Interviewer: The target is a DUF2281 domain-containing protein from Dyella: MDQDALYTKAVRLREILNDLSPSSEAAQTLLAAIGPLLERAISREVSAPLERHMPGGHMVWVEESLRDFPELEEAYAQFQNEILGGR

The starting nanobody, numbered sequentially, is: QVQLVESGGGLVQAGGSLRLSCAASGRTDSIYLMGWFRQAPGKERESVAAIDVDDGSAHYADSVKGRFTISRDNSKNTVYLQMNSLKPEDTAVYYCAARGRDNRYGFRDPDYWGQGTQVTVSS

Predicted starting complex, target first:
Amino acid sequence: MDQDALYTKAVRLREILNDLSPSSEAAQTLLAAIGPLLERAISREVSAPLERHMPGGHMVWVEESLRDFPELEEAYAQFQNEILGGR
Amino acid sequence: QVQLVESGGGLVQAGGSLRLSCAASGRTDSIYLMGWFRQAPGKERESVAAIDVDDGSAHYADSVKGRFTISRDNSKNTVYLQMNSLKPEDTAVYYCAARGRDNRYGFRDPDYWGQGTQVTVSS
């Protein structure tokens, strides 16, 4: 897990979710679920890869409208891969 | 290799209730999401509800919020869908679905699917 890469990916994901939240309740819900983890990553407070999956996967799975935002999906995937240690 | 087997479907009057069950077997330790999808005749399959198997938190499609409840029996790898206040538009084949821990990329579709169970709601 690369702390600079994690920071960059966390900032990008937060920016996309903030941009979408005024017009997407699904994006607001996802931001509420993963926001604390994003802030920990941005503050460089994540010292080791997560042993489990990210929070909010069940929301992403059900909220099919999130598929309308391919930039969000890509940013989510990149952050997810980094915080799980690329495993 | 994960196998999912649904049960509990049937015919019920509008306003009635049904409880669906999905039993998972095989490499179930790799699963982190389980959920329910449904497909009505002539329509695309849609998501209904999902549960995080680690913390038990659930999320629902808008069309079923307040009427359906998803739950999980951690000791038996079984997921339930309690369906209350059923409407004719809930008529569909209901599929259990699961996603494994090794699948960490993006908003991908479920990795595993059950055979489906028919739910028919008469008016």

Where does it sit?

Designer: On a mostly helical surface that includes target His58, Trp61 and Gln80, with Arg52 and His53 in an adjoining loop. All structures and outcomes here are computer predictions, not measurements.

Interviewer: Take p.Met34Phe with p.Asp54Ala. In CDR1, Met34 grazes target Trp61; in CDR2, Asp54 salt-bridges target Arg52 and hydrogen-bonds His53. Tell me what they do to predicted affinity.

Designer: They lower it. Phe34 still only grazes Trp61, and alanine loses both polar bonds. That loss is the likelier cause, though the substitutions aren't separated.

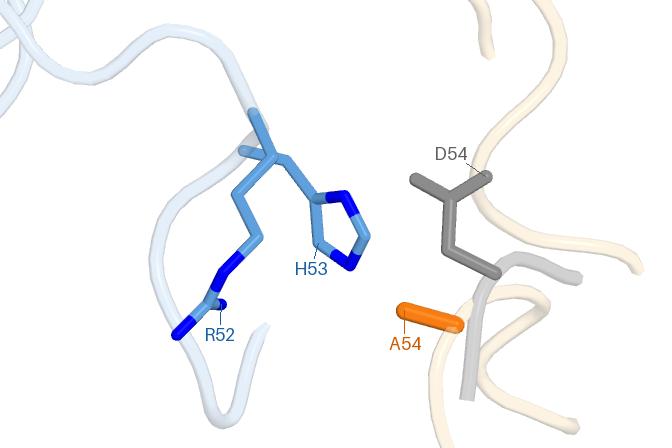
p.Asp54Ala by target Arg52 and His53, with the old side chain gray, the new orange and target residues blue. Only one of the repeated predictions is pictured each time, with dashes for its possible hydrogen bonds; the text counts only contacts that most of the models share.

Interviewer: In CDR3, p.Arg101Ile and p.Asp109Glu. Arg101 brushes target Arg52 and His53, and Asp109 brushes Trp61. Is modelled binding stronger or weaker?

Designer: Stronger, so this becomes the incumbent. Ile101 packs against Arg52, while Glu109 lightly touches target Arg67. Removing a positive charge beside Arg52 may help, but either substitution could be responsible.

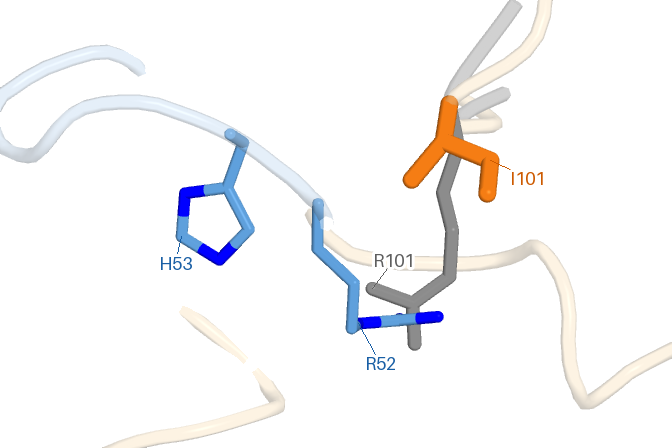
p.Arg101Ile by target Arg52 and His53.

Interviewer: CDR1's Tyr32 rests against target His53. Would p.Tyr32Asn improve our predicted hit?

Designer: No, it's a setback. Asn32 keeps that contact and hydrogen-bonds target Arg52's backbone, but binder Ile101 loses its packing there. A small amide may be a poor replacement for a broad ring.

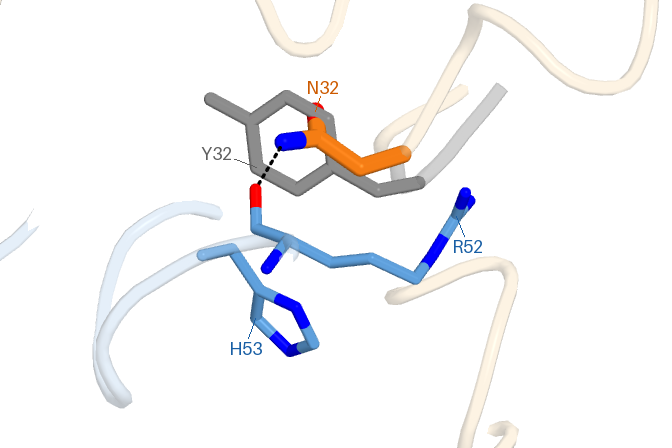
p.Tyr32Asn by target Arg52 and His53.

Interviewer: Now p.Asp52His with p.Glu109Asp. CDR2's Asp52 lies against target His58, and Glu109 skims Arg67. Where does this candidate stand in the predictions?

Designer: Behind the incumbent. His52 hydrogen-bonds target His53, Gly57 and His58, and Asp109 salt-bridges Arg67, but binder Asp54 loses its bond to His53. The added contacts evidently don't guarantee a gain.

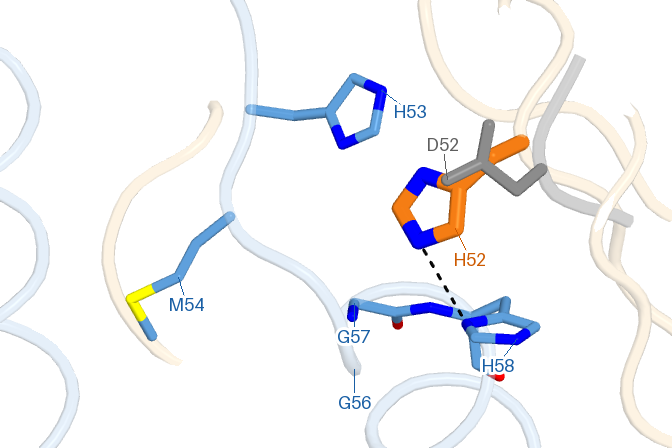
p.Asp52His by target His53, Gly57 and His58.

Interviewer: Consider p.Asp54Gly with p.Gly106Ser. Asp54 holds target Arg52 and His53, and CDR3's Gly106 makes a backbone hydrogen bond to Gln80. Is binding expected to be weaker or stronger?

Designer: Much weaker. Gly54 hardly reaches the target, Ser106 has no stable contact, and CDR1's backbone bonds to Arg52 disappear. Two polar anchors go together, so the blame can't be divided.

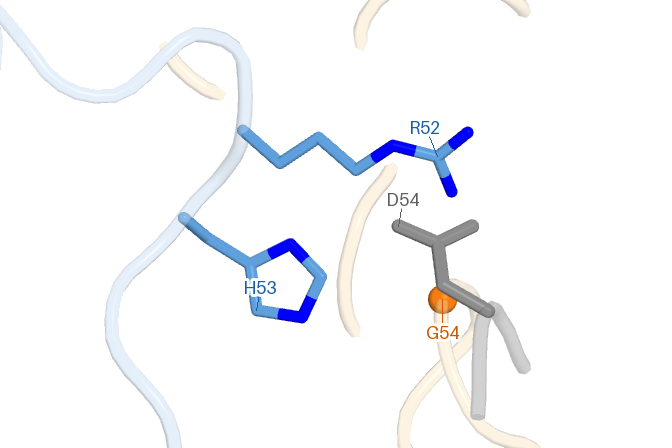
p.Asp54Gly by target Arg52 and His53.

Interviewer: What does p.Tyr32Pro, replacing the ring against target His53, do to computed affinity?

Designer: Lowers it. Proline still meets His53, but binder Ala50 loses contact with target Trp61. Again the aromatic ring may be missed, and proline also constrains the backbone.

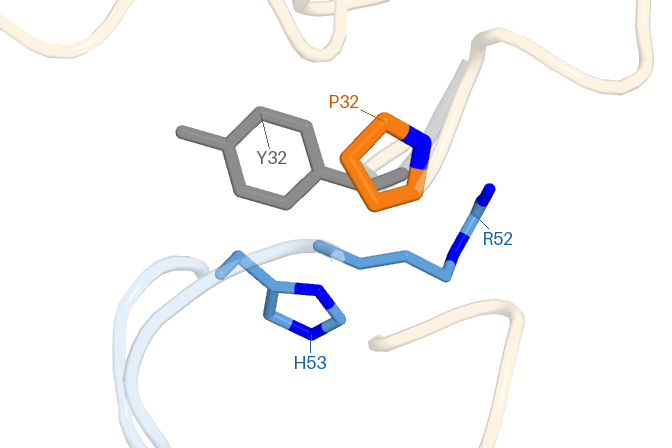
p.Tyr32Pro by target Arg52 and His53.

Interviewer: Ala97, at CDR3's base, touches target Trp61. With p.Ala97Glu, is predicted binding stronger or weaker?

Designer: Far weaker. Glu97 still touches Trp61, but the nanobody shifts, losing framework Phe37's contact with that ring and CDR1's backbone bonds to target Arg52. This snug, nonpolar spot probably can't accommodate a longer, charged side chain.

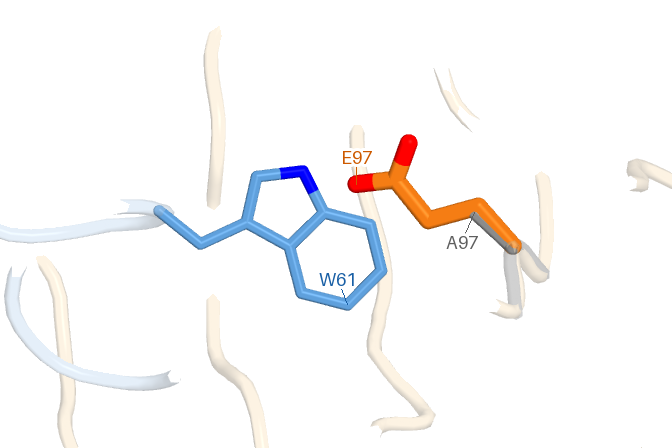
p.Ala97Glu by target Trp61, with the old binder overlaid on the new pose.

Interviewer: Then p.Asp52Asn with p.Ile101Glu. Asp52 contacts target His58, and Ile101 contacts target Arg52. Would switching be a predicted improvement?

Designer: No, a step back. Asn52 only brushes His53 and His58, and Glu101 finds no lasting partner, despite a charge that complements arginine. Lost packing at either position could explain it.

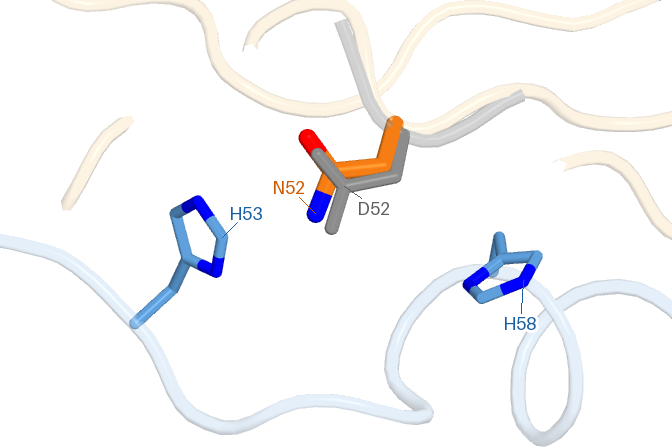
p.Asp52Asn by target His53 and His58.

Interviewer: Gly35 in CDR1 just reaches target Trp61. Where does the model place p.Gly35Leu?

Designer: Far behind the incumbent. Leucine packs against Trp61, but binder Ala50 no longer does. I infer that the tryptophan needs the room glycine leaves, so even nonpolar bulk gets in the way.

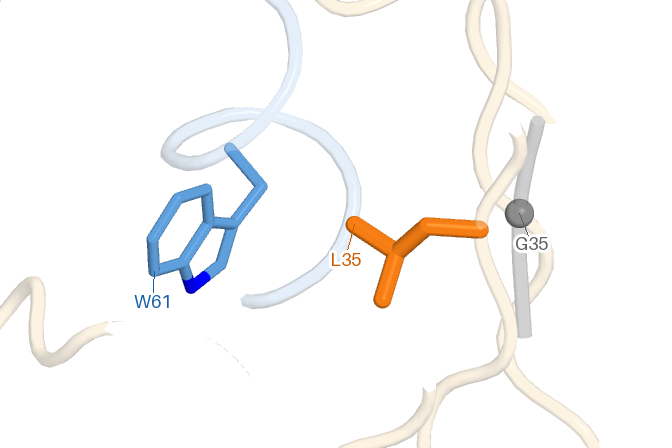
p.Gly35Leu by target Trp61.

Interviewer: In CDR3, p.Arg104Thr and p.Pro110Ile. Arg104 touches target Arg52, His53, Gln80 and Leu84, near the like-charged Arg87; Pro110 rests on Trp61. Is expected binding weaker or stronger?

Designer: Probably neither, so the incumbent stays. Thr104 keeps Gln80 and Leu84 and hydrogen-bonds Arg87's backbone, while Ile110 preserves the Trp61 packing. Gains and losses may cancel.

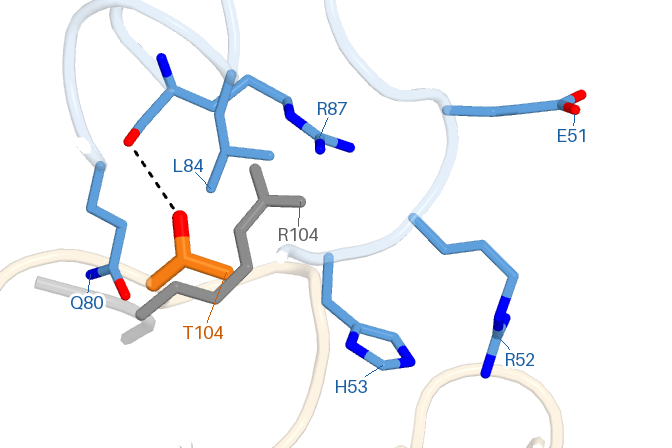
p.Arg104Thr by target Arg52, His53, Gln80, Leu84 and Arg87.

Interviewer: CDR1's Ser30 skims target Arg52. Tell me what p.Ser30Gly does to predicted affinity.

Designer: It leaves it about unchanged, and isn't kept. Glycine skims Arg52 too, suggesting the hydroxyl contributes little.

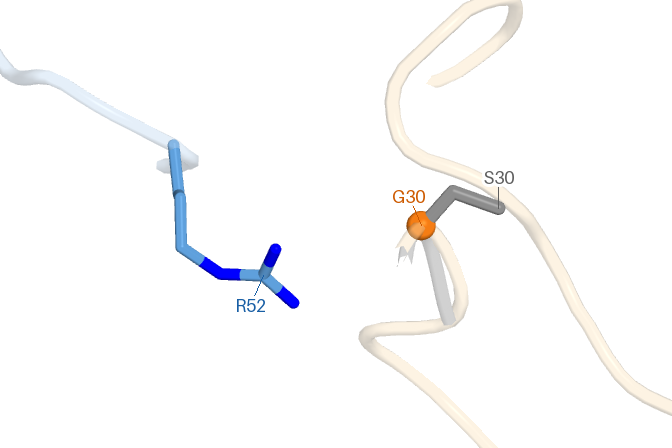
p.Ser30Gly by target Arg52.

Interviewer: In CDR2, p.Asp52Asn with p.Ser57Asn. Both original residues lie against target His58. Stronger or weaker in the model?

Designer: Weaker. Asn57 stays on His58, Asn52 hydrogen-bonds target His53 instead, and binder Phe107 loses target Arg67. Every candidate replacing Asp52 so far has slipped, hinting that aspartate suits these histidines, but each carried a second substitution.

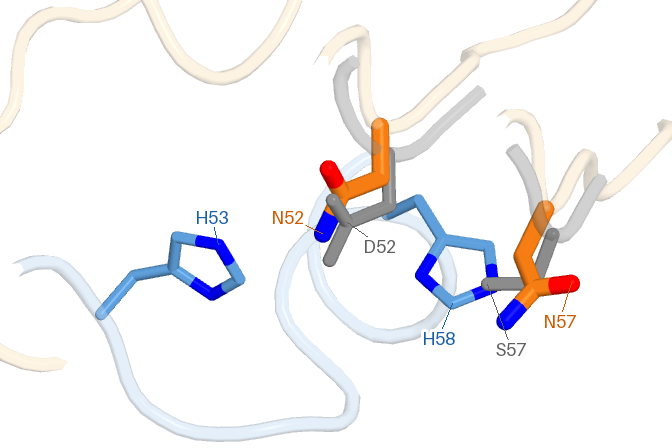
p.Asp52Asn and p.Ser57Asn by target His53 and His58.

Interviewer: Would p.Tyr32Ser with p.Ile101Thr improve the computed hit? The originals pack against target His53 and Arg52, respectively.

Designer: No, it loses ground. Both contacts survive, but smaller, polar side chains presumably cover those residues less well.

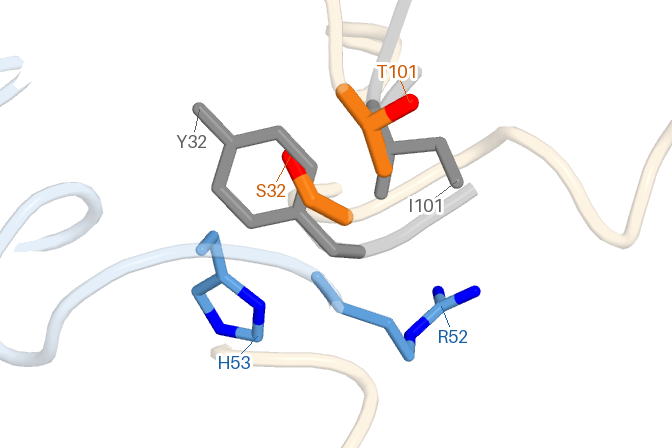
p.Tyr32Ser and p.Ile101Thr by target Arg52 and His53.

Interviewer: Arg104 stretches from target Arg52 to Leu84, close to Arg87. Where does p.Arg104Lys stand in predicted binding?

Designer: Ahead, and it becomes the incumbent. Lys104 makes no persistent contact, but neighbouring Tyr105 now packs against target Gln80 and Leu84 and hydrogen-bonds Asn81. The benefit seems indirect: lysine vacates a surface that threonine still occupied, letting the tyrosine settle in.

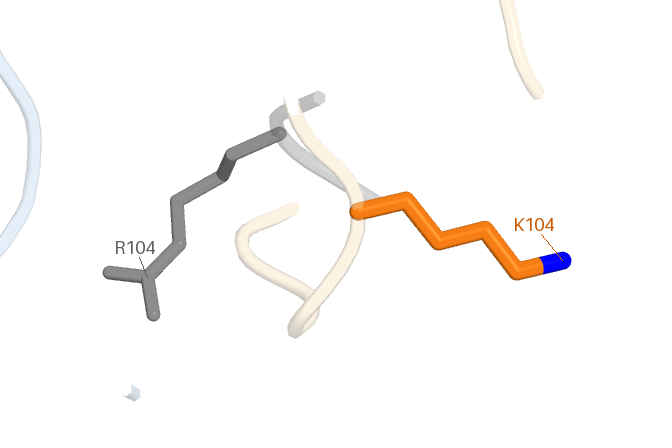
p.Arg104Lys, with the old binder overlaid on the new pose and no target residue close enough to draw.

Interviewer: Take p.Tyr32Leu with p.Tyr105Val. Tyr32 meets target His53; Tyr105 covers Ala77, Gln80, Asn81, Leu84 and Arg87. Would you expect weaker or stronger binding?

Designer: Much weaker. Leu32 packs against target Arg52 and His53, but Val105 retains only Gln80 and loses tyrosine's hydrogen bonds. Valine is probably too short, although losing Tyr32 may contribute.

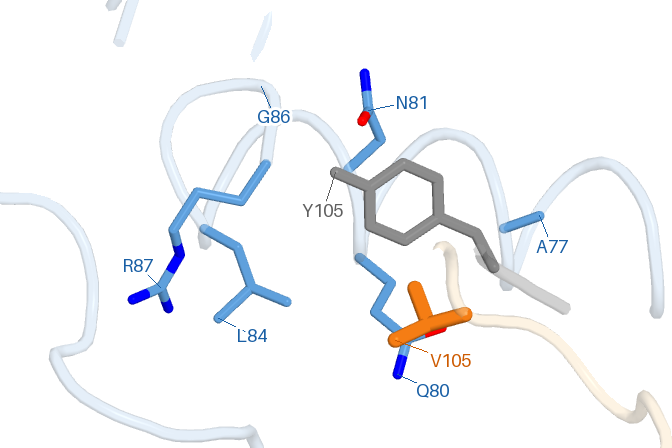
p.Tyr105Val by target Ala77, Gln80, Asn81, Leu84 and Arg87.

Interviewer: And p.Ser57Thr with p.Tyr105Arg? Ser57 now only brushes target His58, while Tyr105 spans Ala77 to Arg87. What happens to modelled affinity?

Designer: It drops. Thr57 hydrogen-bonds His58, but Arg105 holds no stable contact, and binder Phe107 loses target Leu66, Arg67 and Leu72. Without the tyrosine, CDR3 seems less securely seated.

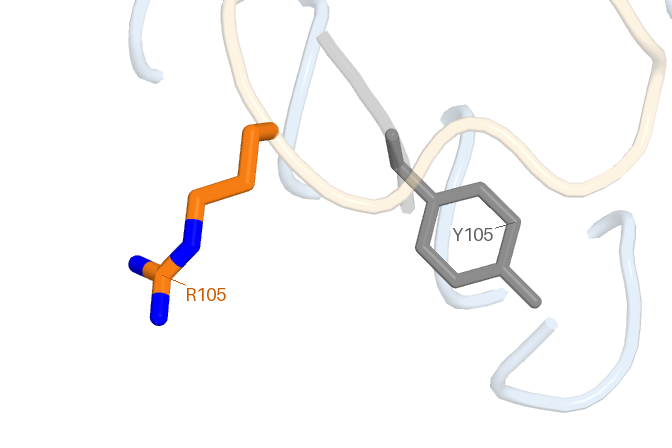
p.Tyr105Arg, with the old binder overlaid on the new pose and no target residue close enough to draw.

Interviewer: Which design is best overall?

Designer: The one carrying p.Arg101Ile, p.Arg104Lys and p.Asp109Glu. It is predicted to bind far better than the start, with a confidently modelled interface in which Glu109 salt-bridges target Arg67.

Its sequence is: QVQLVESGGGLVQAGGSLRLSCAASGRTDSIYLMGWFRQAPGKERESVAAIDVDDGSAHYADSVKGRFTISRDNSKNTVYLQMNSLKPEDTAVYYCAARGIDNKYGFREPDYWGQGTQVTVSS

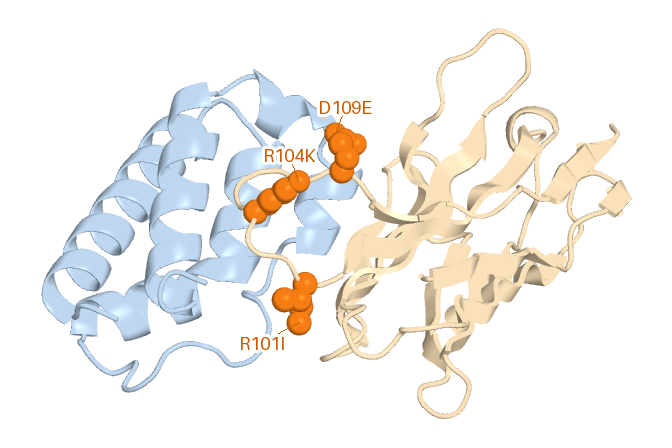
The final complex, with the target pale blue, the binder pale orange and side chains differing from the start as orange spheres.

Interviewer: What does this target want from a binder?

Designer: The predictions favor a nonpolar cradle for target Trp61, formed by binder Leu33, Phe37, Ala50, Ala97 and Pro110, with positions 35 and 97 kept small. At the target's Arg52 and His53 loop, they favor an aromatic at binder 32, an aspartate at 54 and hydrophobic packing from 101, probably with binder Asp52 retained against target His58.

Along the helices, binder Tyr105 covers target Gln80, Asn81 and Leu84, Gly106 bonds through its backbone, and Phe107, never varied, contacts Val60, Leu66, Leu72 and Tyr76. Binder 104 seems best left clear of that surface. The predictions argue against crowding Trp61, removing Asp54's carboxylate, or trading either tyrosine for a small or charged side chain.